Substitutions in an antibody Fv against an AraC family regulator

The target was this sequence from a Flavobacteriales AraC family transcriptional regulator: MHLTSKYLTTIIRKQTGKSILVWINEAVITQAKSLLKTTNLSVMEIADVLNFAESSLFCRFFKRYTSMTPSAYRGN

The starting antibody Fv was: VH: EVQLVESGGGLVQPGGSLRLSCAASGFTISSYVMTWVRQAPGKGLEWVSVIFTKGTTFYADSVKGRFTISRHNSKNTLFLQMNSLRAEDTAVYYCARSLILGILGVWGQGTTVTVSS VL: DIQMTQSPSSLSASVGDRVTITCRASQSIRSYLNWYQQKPGKAPKLLIFAASNLQTGAPSRFSGSGSGTDFTLTISSLQPEDFATYYCQQAYLIQYITFGQGTKLEIK

Structure prediction before any mutation:
């Protein structure tokens, strides 16, 4: 049996009290900040690395969590 | 059943080339992050390369410029083109499917590459 | 780059022993660490993900702990089938994962 998103949700919730979605989102925002500051990857490439279907979805996600666009964050 | 089967290993001289294949069954390869990991005889695991779902790739410094990861979606197959091979590239090469966030949940059985004069 | 250092490199133990293997990261990786078991001639197999979460089908005698830079894999009562090599792997940088050098667990 392979590890799936639904299965991970069940196991992580039982063992940590934290939803898989919260755990994933924390990892993704941490990684996004690192990629923006330490690489020259485009926003589209970063969206791919972080498994967003569209770069616009990544930009909305990033702004929701940081109150900044990816471009603004990188420029600071 | 989700499976990964590597092939294309063999004996090759230094400076030569080899193309490894990883046939996927039970899932669509283009929907997942795919990774190559190698293991030299008697040594540990070494990450080699990754390809993300939209085609972004990364390589270990030891192979950058010599190896190319790719996939052919209609064949449901991952490839590793290895050029300018060196003795230190001698290893068992595994392909792996990344679950979420770098968790390597599905591995193939490996294919052996020997680089020797 | 994030370097992962395992300790010890090898150890001998008897069936029934409590075994502890450690893994140290060169910088904080929070809880984004996975453990793999590899038996001779076989591919690695996921054992623990996200520091402490046991993979489906793995025996309950295995547990993982730690966060930040220091992580531990524990086998509470060693069984004959546990003699293998164990690898930690950071998943903090998913575009550039790295493995520890491995810990070989042998029968005494």
């Amino acid at each position: 049996m392979h590890l799936t998103s639904k299965y991970l949700t069940t196991i992580i919730r039982k063992q940590t009290g934290k939803s898989i979605l919260v755990w994933i989102n924390e990892a993704v925002i941490t990684q996004a900040k690192s990629l923006l500051k330490t690489t020259n990857l485009s926003v589209m490439e970063i969206a791919d690395v972080l498994n967003f279907a569209e770069s616009s979805l990544f930009c909305r996600f990033f702004k929701r969590y940081t109150s900044m666009t990816p471009s603004a964050y990188r420029g600071n | 059943e989700v499976q990964l089967v590597e092939s294309g290993g063999g004996l090759v001289q230094p400076g030569g080339s080899l193309r490894l294949s990883c046939a996927a069954s039970g899932f669509t390869i283009s929907s997942y992050v795919m990774t190559w990991v190698r293991q030299a005889p008697g040594k540990g695991l070494e990450w080699v390369s990754v390809i993300f779902t939209k085609g972004t790739t990364f390589y270990a410094d030891s192979v950058k410029g010599r190896f190319t990861i790719s996939r052919h979606n209609s064949k449901n197959t991952l490839f590793l083109q290895m050029n300018s091979l060196r003795a230190e590239d001698t290893a068992v090469y595994y392909c792996a499917r990344s679950l979420i966030l770098g968790i390597l949940g599905v591995w193939g059985q490996g294919t052996t590459v020997t680089v020797s004069s | 780059d994030i370097q992962m250092t395992q300790s010890p490199s090898s150890l001998s133990a008897s069936v029934g022993d409590r075994v502890t293997i450690t893994c140290r990261a060169s910088q904080s990786i929070r809880s984004y660490l996975n453990w793999y078991q590899q038996k001779p001639g076989k591919a690695p197999k996921l054992l623990i993900f996200a520091a402490s979460n046991l993979q489906t089908g793995a025996p309950s005698r295995f547990s993982g702990s730690g966060s930040g830079t220091d992580f531990t894999l524990t086998i509470s009562s060693l069984q004959p089938e546990d003699f293998a090599t164990y690898y930690c792997q950071q998943a903090y940088l998913i575009q550039y994962i790295t493995f520890g050098q491995g810990t070989k667990l042998e029968i005494k």

Binder residues carry HC or LC, for heavy or light chain, and are numbered sequentially along each chain; residues without a prefix are the target's. All structures were modeled, so every effect on binding is a prediction, not a measurement.

The site was largely helical. HC CDR2 gathered hydrogen bonds around the acidic Asp48 and laid aromatic rings against Val49 and Leu41. HC CDR3 met Trp23 and Ile24, while the light chain reached from Tyr7 across Trp23 to Thr30, Gln31 and Leu35. Each trial was compared with the baseline, the best design up to that point.

1. We begin with HC p.Phe52Leu + p.Leu99Met + p.Ile100Leu. HC Phe52 had rested against Asp48 and Val49, and HC Ile100 against Ile24, while HC Leu99 had no steady partner. The variant ranked far worse than the starting design, and the model could not place it reliably. Losing the ring beside Val49 may have mattered, but the substitutions were not tested separately.

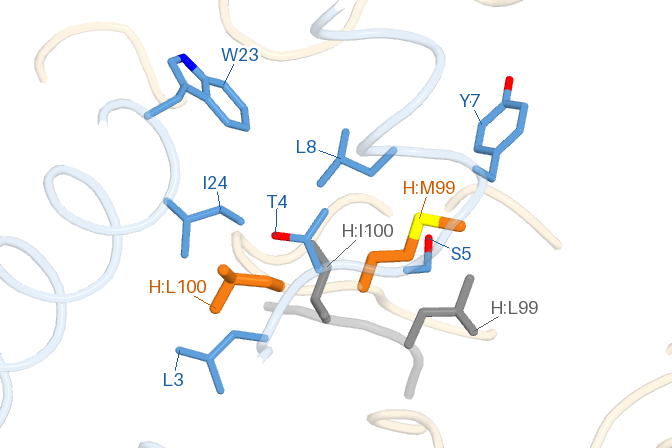
HC p.Ile100Leu and p.Leu99Met near Tyr7, Leu8 and Ile24, with old side chains gray, new ones orange and target residues blue. Only one of the repeated predictions is pictured each time, with dashes for its possible hydrogen bonds; only those that persist from model to model count as bonds in the text.

2. Next came HC p.Phe52Ile + HC p.Leu101Phe + LC p.Gln55Val. HC Phe52 had covered Asp48 and Val49, HC Leu101 had touched Trp23, and LC Gln55 had made no lasting contact. This design scored far below the baseline. No dependable complex emerged, so a lost ring at HC 52 and crowding at HC 101 remained guesses.

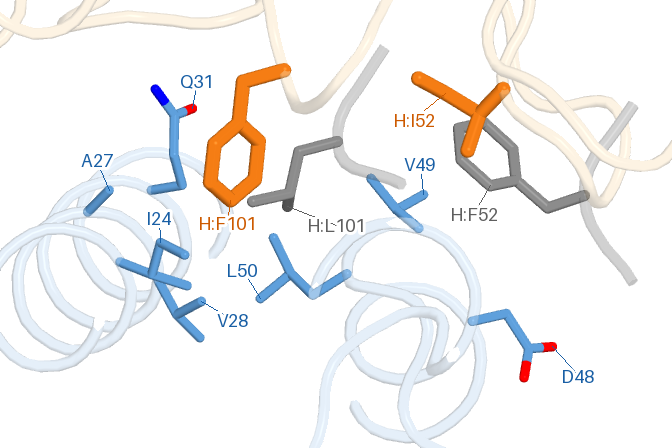
HC p.Leu101Phe and p.Phe52Ile with Ile24, Val28, Asp48 and Val49.

3. LC p.Gln55His changed only that glutamine, which lacked a stable partner. The ranking stayed about level, and the baseline was retained. Histidine found no steady contact either, and a new hydrogen bond from LC Ser31 to Trp23 brought no evident benefit.

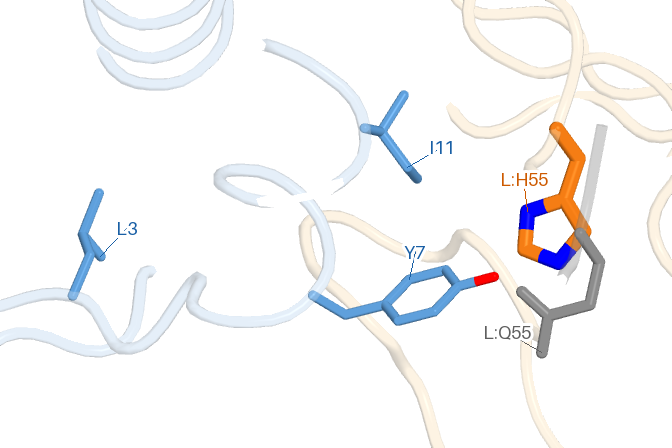
LC p.Gln55His near Leu3, Tyr7 and Ile11.

4. The histidine returned in LC p.Tyr32Phe + p.Gln55His + p.Tyr92Phe. LC Tyr32 had lain against Trp23 and Ala27, and LC Tyr92 against Thr30. The combination ranked better and became the baseline. LC Phe32 now met Ala27 and Thr30, LC Phe92 met Ser34, and LC His55 both touched and hydrogen-bonded to Tyr7. Shedding the hydroxyls may have let the light chain settle differently, since the histidine alone had not helped.

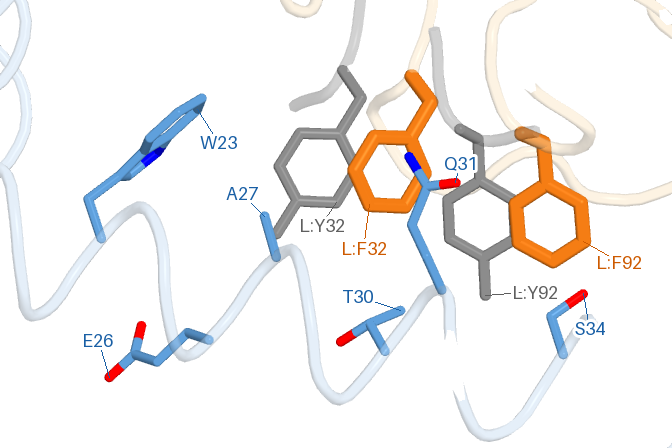
LC p.Tyr32Phe and p.Tyr92Phe along Trp23, Ala27, Thr30 and Ser34.

5. This trial combined HC p.Phe52Ile + HC p.Thr53Ile + LC p.Leu54Ala. HC Phe52 had still leaned on Asp48 and Val49, whereas HC Thr53 had only grazed Asp48 and Asn51, and LC Leu54 had brushed Ile11. By the model, the result was far less likely to bind. Its position on the target was uncertain, as with the earlier aliphatic replacements of HC Phe52, which hinted that the ring helped seat the loop.

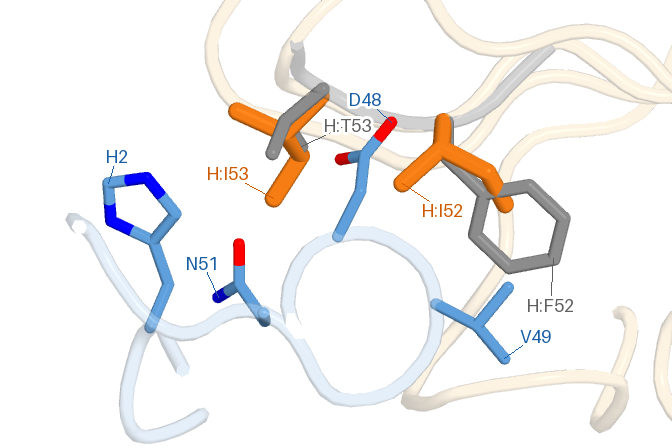
HC p.Phe52Ile and p.Thr53Ile, laid onto the earlier design's pose, beside Asp48, Val49 and Asn51.

6. LC p.Phe32Asn + p.Ala91Thr replaced a ring lying on Ala27 and Thr30 and an alanine whose backbone bonded to Gln31. The pair scored above the baseline and was carried forward. LC Asn32 only skimmed Trp23 and Ala27, and LC Thr91 kept the backbone bond. HC Thr56 traded Glu45 for Val49, HC Leu99 reached Tyr7 and HC Ile100 reached Ile24, although LC Arg30 lost its packing against Thr30, and LC Ile94 against Val49. A smaller residue at LC 32 may have let the heavy chain close in, but neither substitution was isolated.

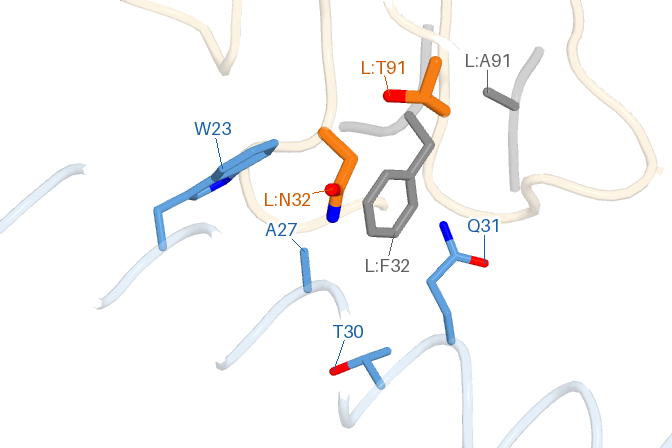
LC p.Phe32Asn and p.Ala91Thr facing Trp23, Ala27, Thr30 and Gln31.

7. Then came HC p.Thr53Gln + LC p.Asn32Phe + LC p.Gln95His. HC Thr53 had bonded to Asp48 through backbone and side chain; LC Asn32 had sat loosely by Trp23 and Ala27, and LC Gln95 by Leu35 and its neighbors. The design ranked worse. LC Phe32 engaged Ala27, Thr30 and Gln31, and LC His95 engaged Leu35 and Leu41, but HC Gln53 turned to Asn51, and HC Phe52 and HC Gly55 also let go of Asp48. The added packing apparently did not repay that loss.

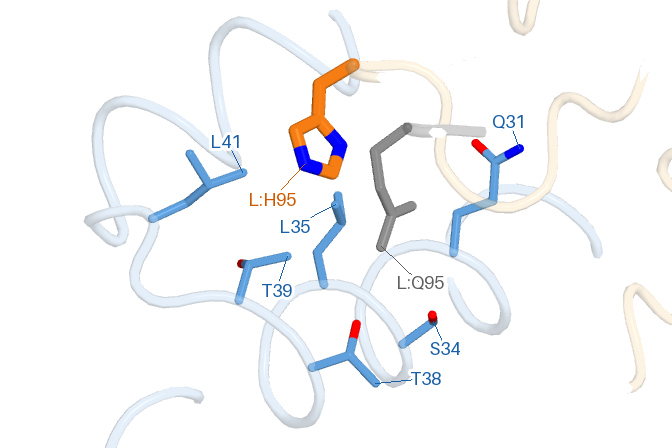
LC p.Gln95His near Ser34, Leu35 and Leu41.

8. In HC p.Thr56His + HC p.Phe58Val + LC p.Gln95Thr, the original threonine had bonded to Asp48 and touched Val49, the phenylalanine had covered Leu41 and Val49, and the glutamine had brushed the Leu35 region. The variant fell far below the baseline. HC His56 reached Leu41 and Val49 but held Asp48 only by its backbone, HC Val58 had no steady contact, and LC Thr95 stayed marginal. The missing hydroxyl and ring were both plausible causes.

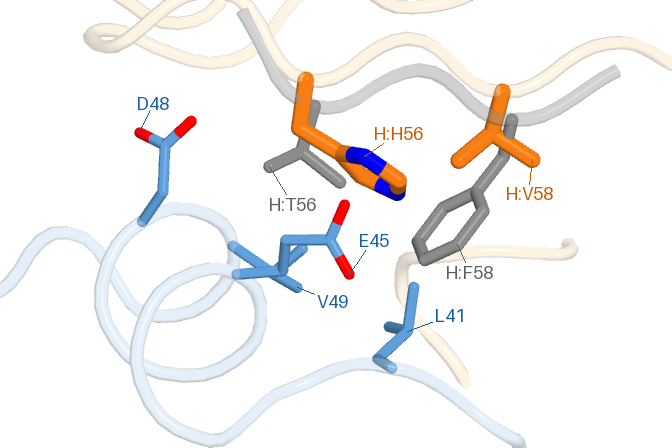
HC p.Thr56His and p.Phe58Val with Leu41, Glu45, Asp48 and Val49.

9. LC p.Ile94Leu altered a residue that had lain against Gln31 and bonded to it through the backbone. The model judged this design more likely to bind, and it became the baseline. LC Leu94 lost that hydrogen bond but stayed against Gln31 and added Val49. Moving the branch point one carbon outward probably fitted the side chain better to this hydrophobic patch.

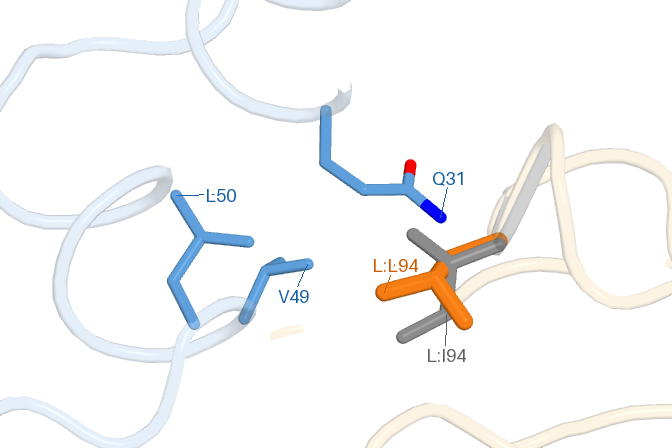
LC p.Ile94Leu beside Gln31, Val49 and Leu50.

10. HC p.Leu101Ile + LC p.Phe49Pro changed a leucine contacting Trp23 and Val28 and a framework ring lightly touching Ile11, Gln15 and Ile20. It ranked far worse. HC Ile101 kept Trp23 but not Val28, HC Ile103 lost Trp23, and LC Pro49 had no steady partner. Isoleucine's branching may have fitted poorly here, or proline may have distorted the framework leading into LC CDR2.

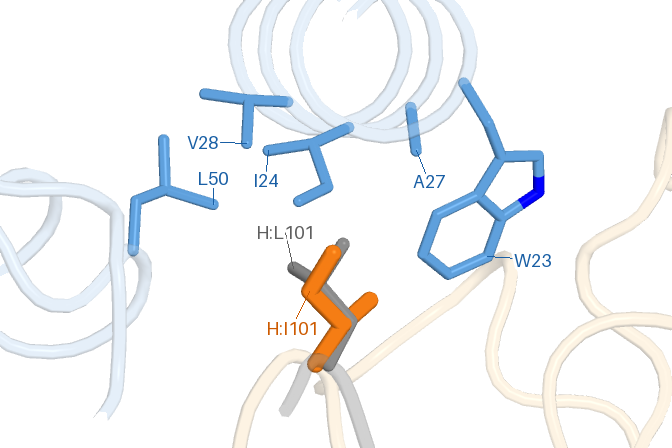
HC p.Leu101Ile among Trp23, Ile24, Ala27 and Val28.

11. The next set was HC p.Arg97Gln + HC p.Leu101Arg + LC p.Leu94Phe. HC Arg97 had no regular target contact, HC Leu101 had met Trp23 and Val28, and LC Leu94 had met Gln31 and Val49. Binding became far less likely, by the model. There was no trustworthy structure to explain why, though burying a charge on the hydrophobic surface facing HC 101 would be expected to cost energy.

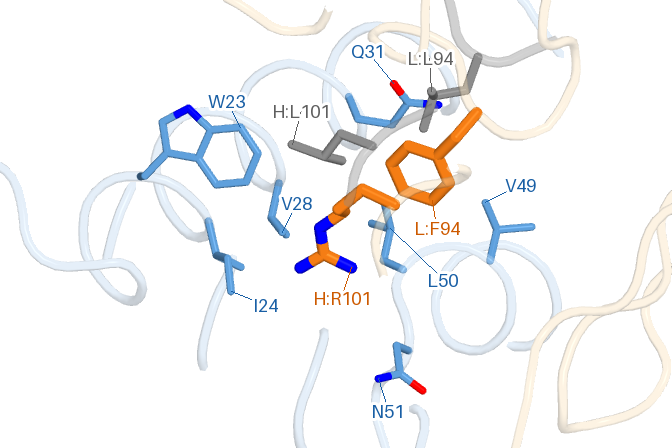
HC p.Leu101Arg and LC p.Leu94Phe with Trp23, Val28, Gln31 and Val49.

12. LC p.Ser31Thr added a methyl group to a residue whose backbone had bonded to Trp23. It scored about the same as the baseline and was not kept. LC Thr31 also hydrogen-bonded to Trp23, so the change probably exchanged one interaction for a comparable one.

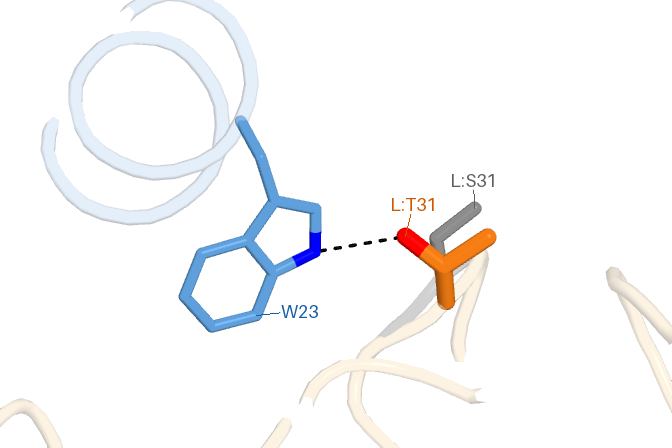
LC p.Ser31Thr next to Trp23.

13. With HC p.Thr56Tyr + LC p.Gln95Leu, the residues replaced were the threonine engaging Asp48 and Val49 and the glutamine skirting Ser34, Leu35, Thr38 and Thr39. This pair ranked far worse. LC Leu95 settled on Leu35, and HC Tyr56 touched Glu45 and still bonded to Asp48, but it left Val49, while HC Phe52 and HC Thr53 lost their hold on Asp48. The bulky tyrosine likely displaced a closely fitted loop.

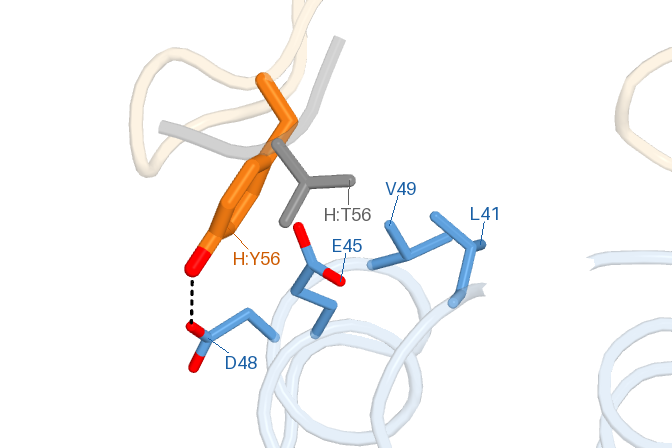
HC p.Thr56Tyr near Leu41, Glu45, Asp48 and Val49.

14. HC p.Gly55Pro + LC p.Leu94Glu replaced a glycine whose backbone bonded to Asp48 and the leucine on Gln31 and Val49. The design scored far below the baseline and gave no convincing bound arrangement. Chemistry suggested possible causes on both chains: proline has no amide hydrogen to offer a carboxylate, and glutamate would put a charge against Val49.

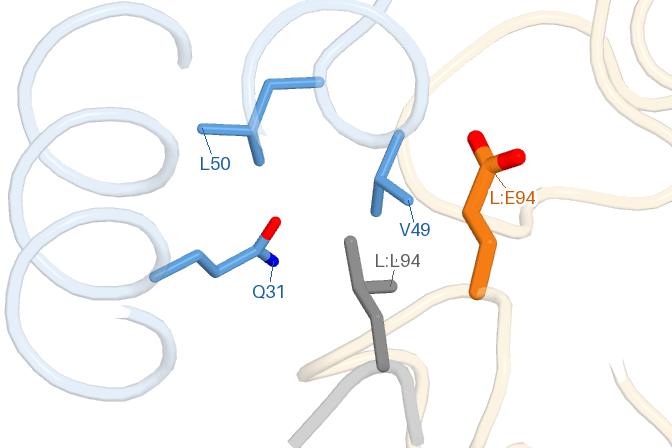
LC p.Leu94Glu beside Gln31, Val49 and Leu50.

15. In HC p.Thr53Gly + LC p.Asn53Arg + LC p.Leu54Met, the threonine had bonded to Asp48, the asparagine had touched Ile20, and the leucine's backbone had bonded to Gln15. The variant was less likely to bind, by the model. LC Arg53 kept Ile20 and added a bond to Ser19, and LC Met54 kept Gln15. However, HC Gly53 retained only its backbone bond to Asp48, and LC Arg30 lost its bond to Thr30. Those losses may have outweighed the gains.

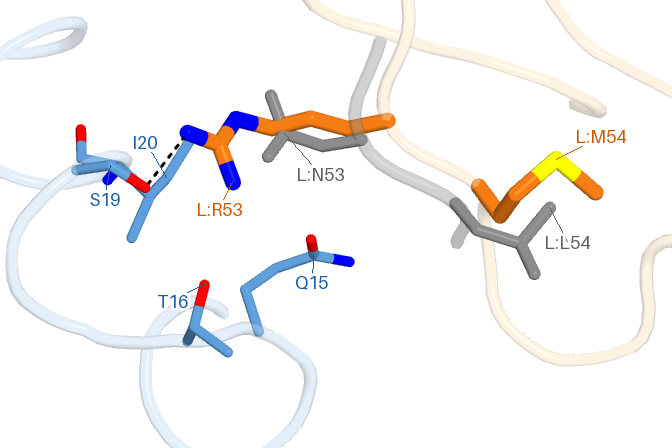
LC p.Asn53Arg and p.Leu54Met with Gln15, Ser19 and Ile20.

16. HC p.Leu101Ile + LC p.Phe49Ile + LC p.Leu93Pro revisited the leucine on Trp23 and Val28 and the framework ring near Ile11, Gln15 and Ile20; LC Leu93 had just grazed Gln31 and Ser34. It ranked far worse. HC Ile101 shifted to Gln31, LC Ile49 made no lasting contact, and LC Pro93 remained peripheral. Hydrogen bonds from LC Arg30 to Thr30 and LC Phe92 to Gln31 disappeared. As in trial 10, losing Val28 or the framework ring could have been responsible, and proline may have reshaped LC CDR3.

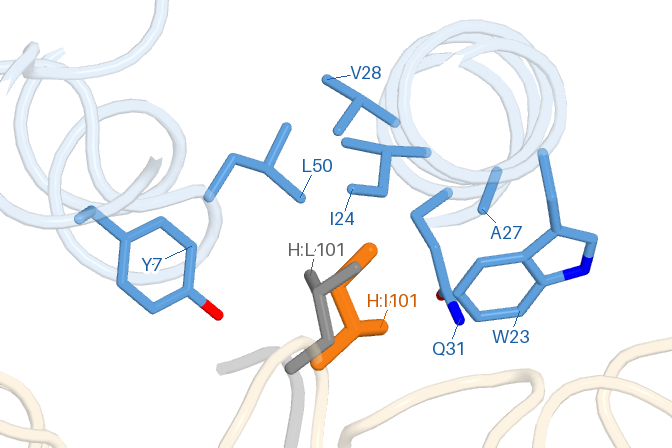
HC p.Leu101Ile with Trp23, Val28 and Gln31.

17. HC p.Phe52Thr + LC p.Phe49Ser put small polar residues in place of the ring on Asp48 and Val49 and the ring bordering Ile11, Gln15 and Ile20. The model rated it far less likely to bind. HC Thr52 touched Val49 and bonded to Asp48, yet the backbones of HC Thr53, HC Gly55 and HC Thr56 all released Asp48. LC Ser49 had no steady partner. This supported a role for HC Phe52 in shaping its loop, though the framework change may have contributed.

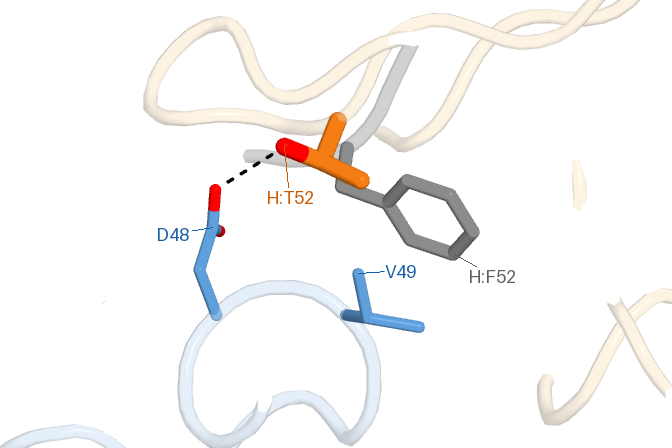
HC p.Phe52Thr against Asp48 and Val49.

The best design overall came from trial 9 and ranked far better than the start. It carried LC p.Tyr32Asn + p.Gln55His + p.Ala91Thr + p.Tyr92Phe + p.Ile94Leu with an unchanged heavy chain, and its interface was predicted with confidence.

Its sequence was: VH: EVQLVESGGGLVQPGGSLRLSCAASGFTISSYVMTWVRQAPGKGLEWVSVIFTKGTTFYADSVKGRFTISRHNSKNTLFLQMNSLRAEDTAVYYCARSLILGILGVWGQGTTVTVSS VL: DIQMTQSPSSLSASVGDRVTITCRASQSIRSNLNWYQQKPGKAPKLLIFAASNLHTGAPSRFSGSGSGTDFTLTISSLQPEDFATYYCQQTFLLQYITFGQGTKLEIK

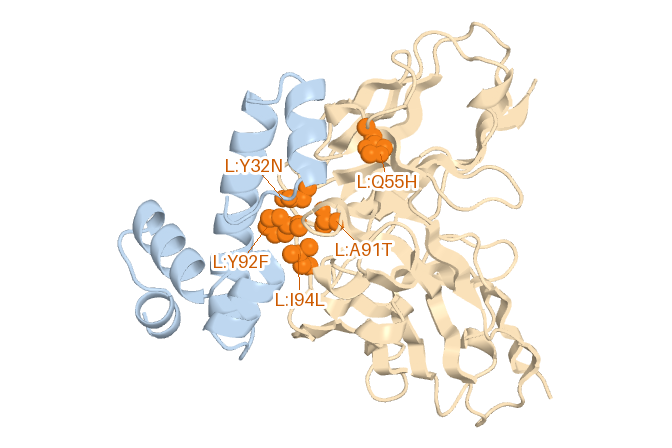
The whole final complex, with the target pale blue, the binder pale orange and side chains that differ from the start as orange spheres.

So what did this target want? The predictions favored an intact HC CDR2 around Asp48: small hydroxyl side chains at HC 53 and HC 56, backbone hydrogen bonds from HC Thr53 through HC Thr56, glycine at HC 55, and aromatic rings at HC 52 and HC 58 over Val49. They also favored an aliphatic HC CDR3, with HC Leu99 on Tyr7, HC Ile100 on Leu3, Leu8 and Ile24, and HC Leu101 spanning Trp23 and Val28.

On the light chain, they favored leucine at LC 94 against Gln31 and Val49, the only gain traced to a single substitution. A small polar LC Asn32, and LC Thr91 and LC Phe92 with their backbones bonded to Gln31, were supported only in combinations.

The predictions argued against trading hydrogen bonds to Asp48 for contacts elsewhere, adding bulk at HC 56, placing charges at HC 101 or LC 94, introducing prolines, or removing the rings at HC 52, HC 58 and LC 49. Each of those cautions was inferred from substitutions made together.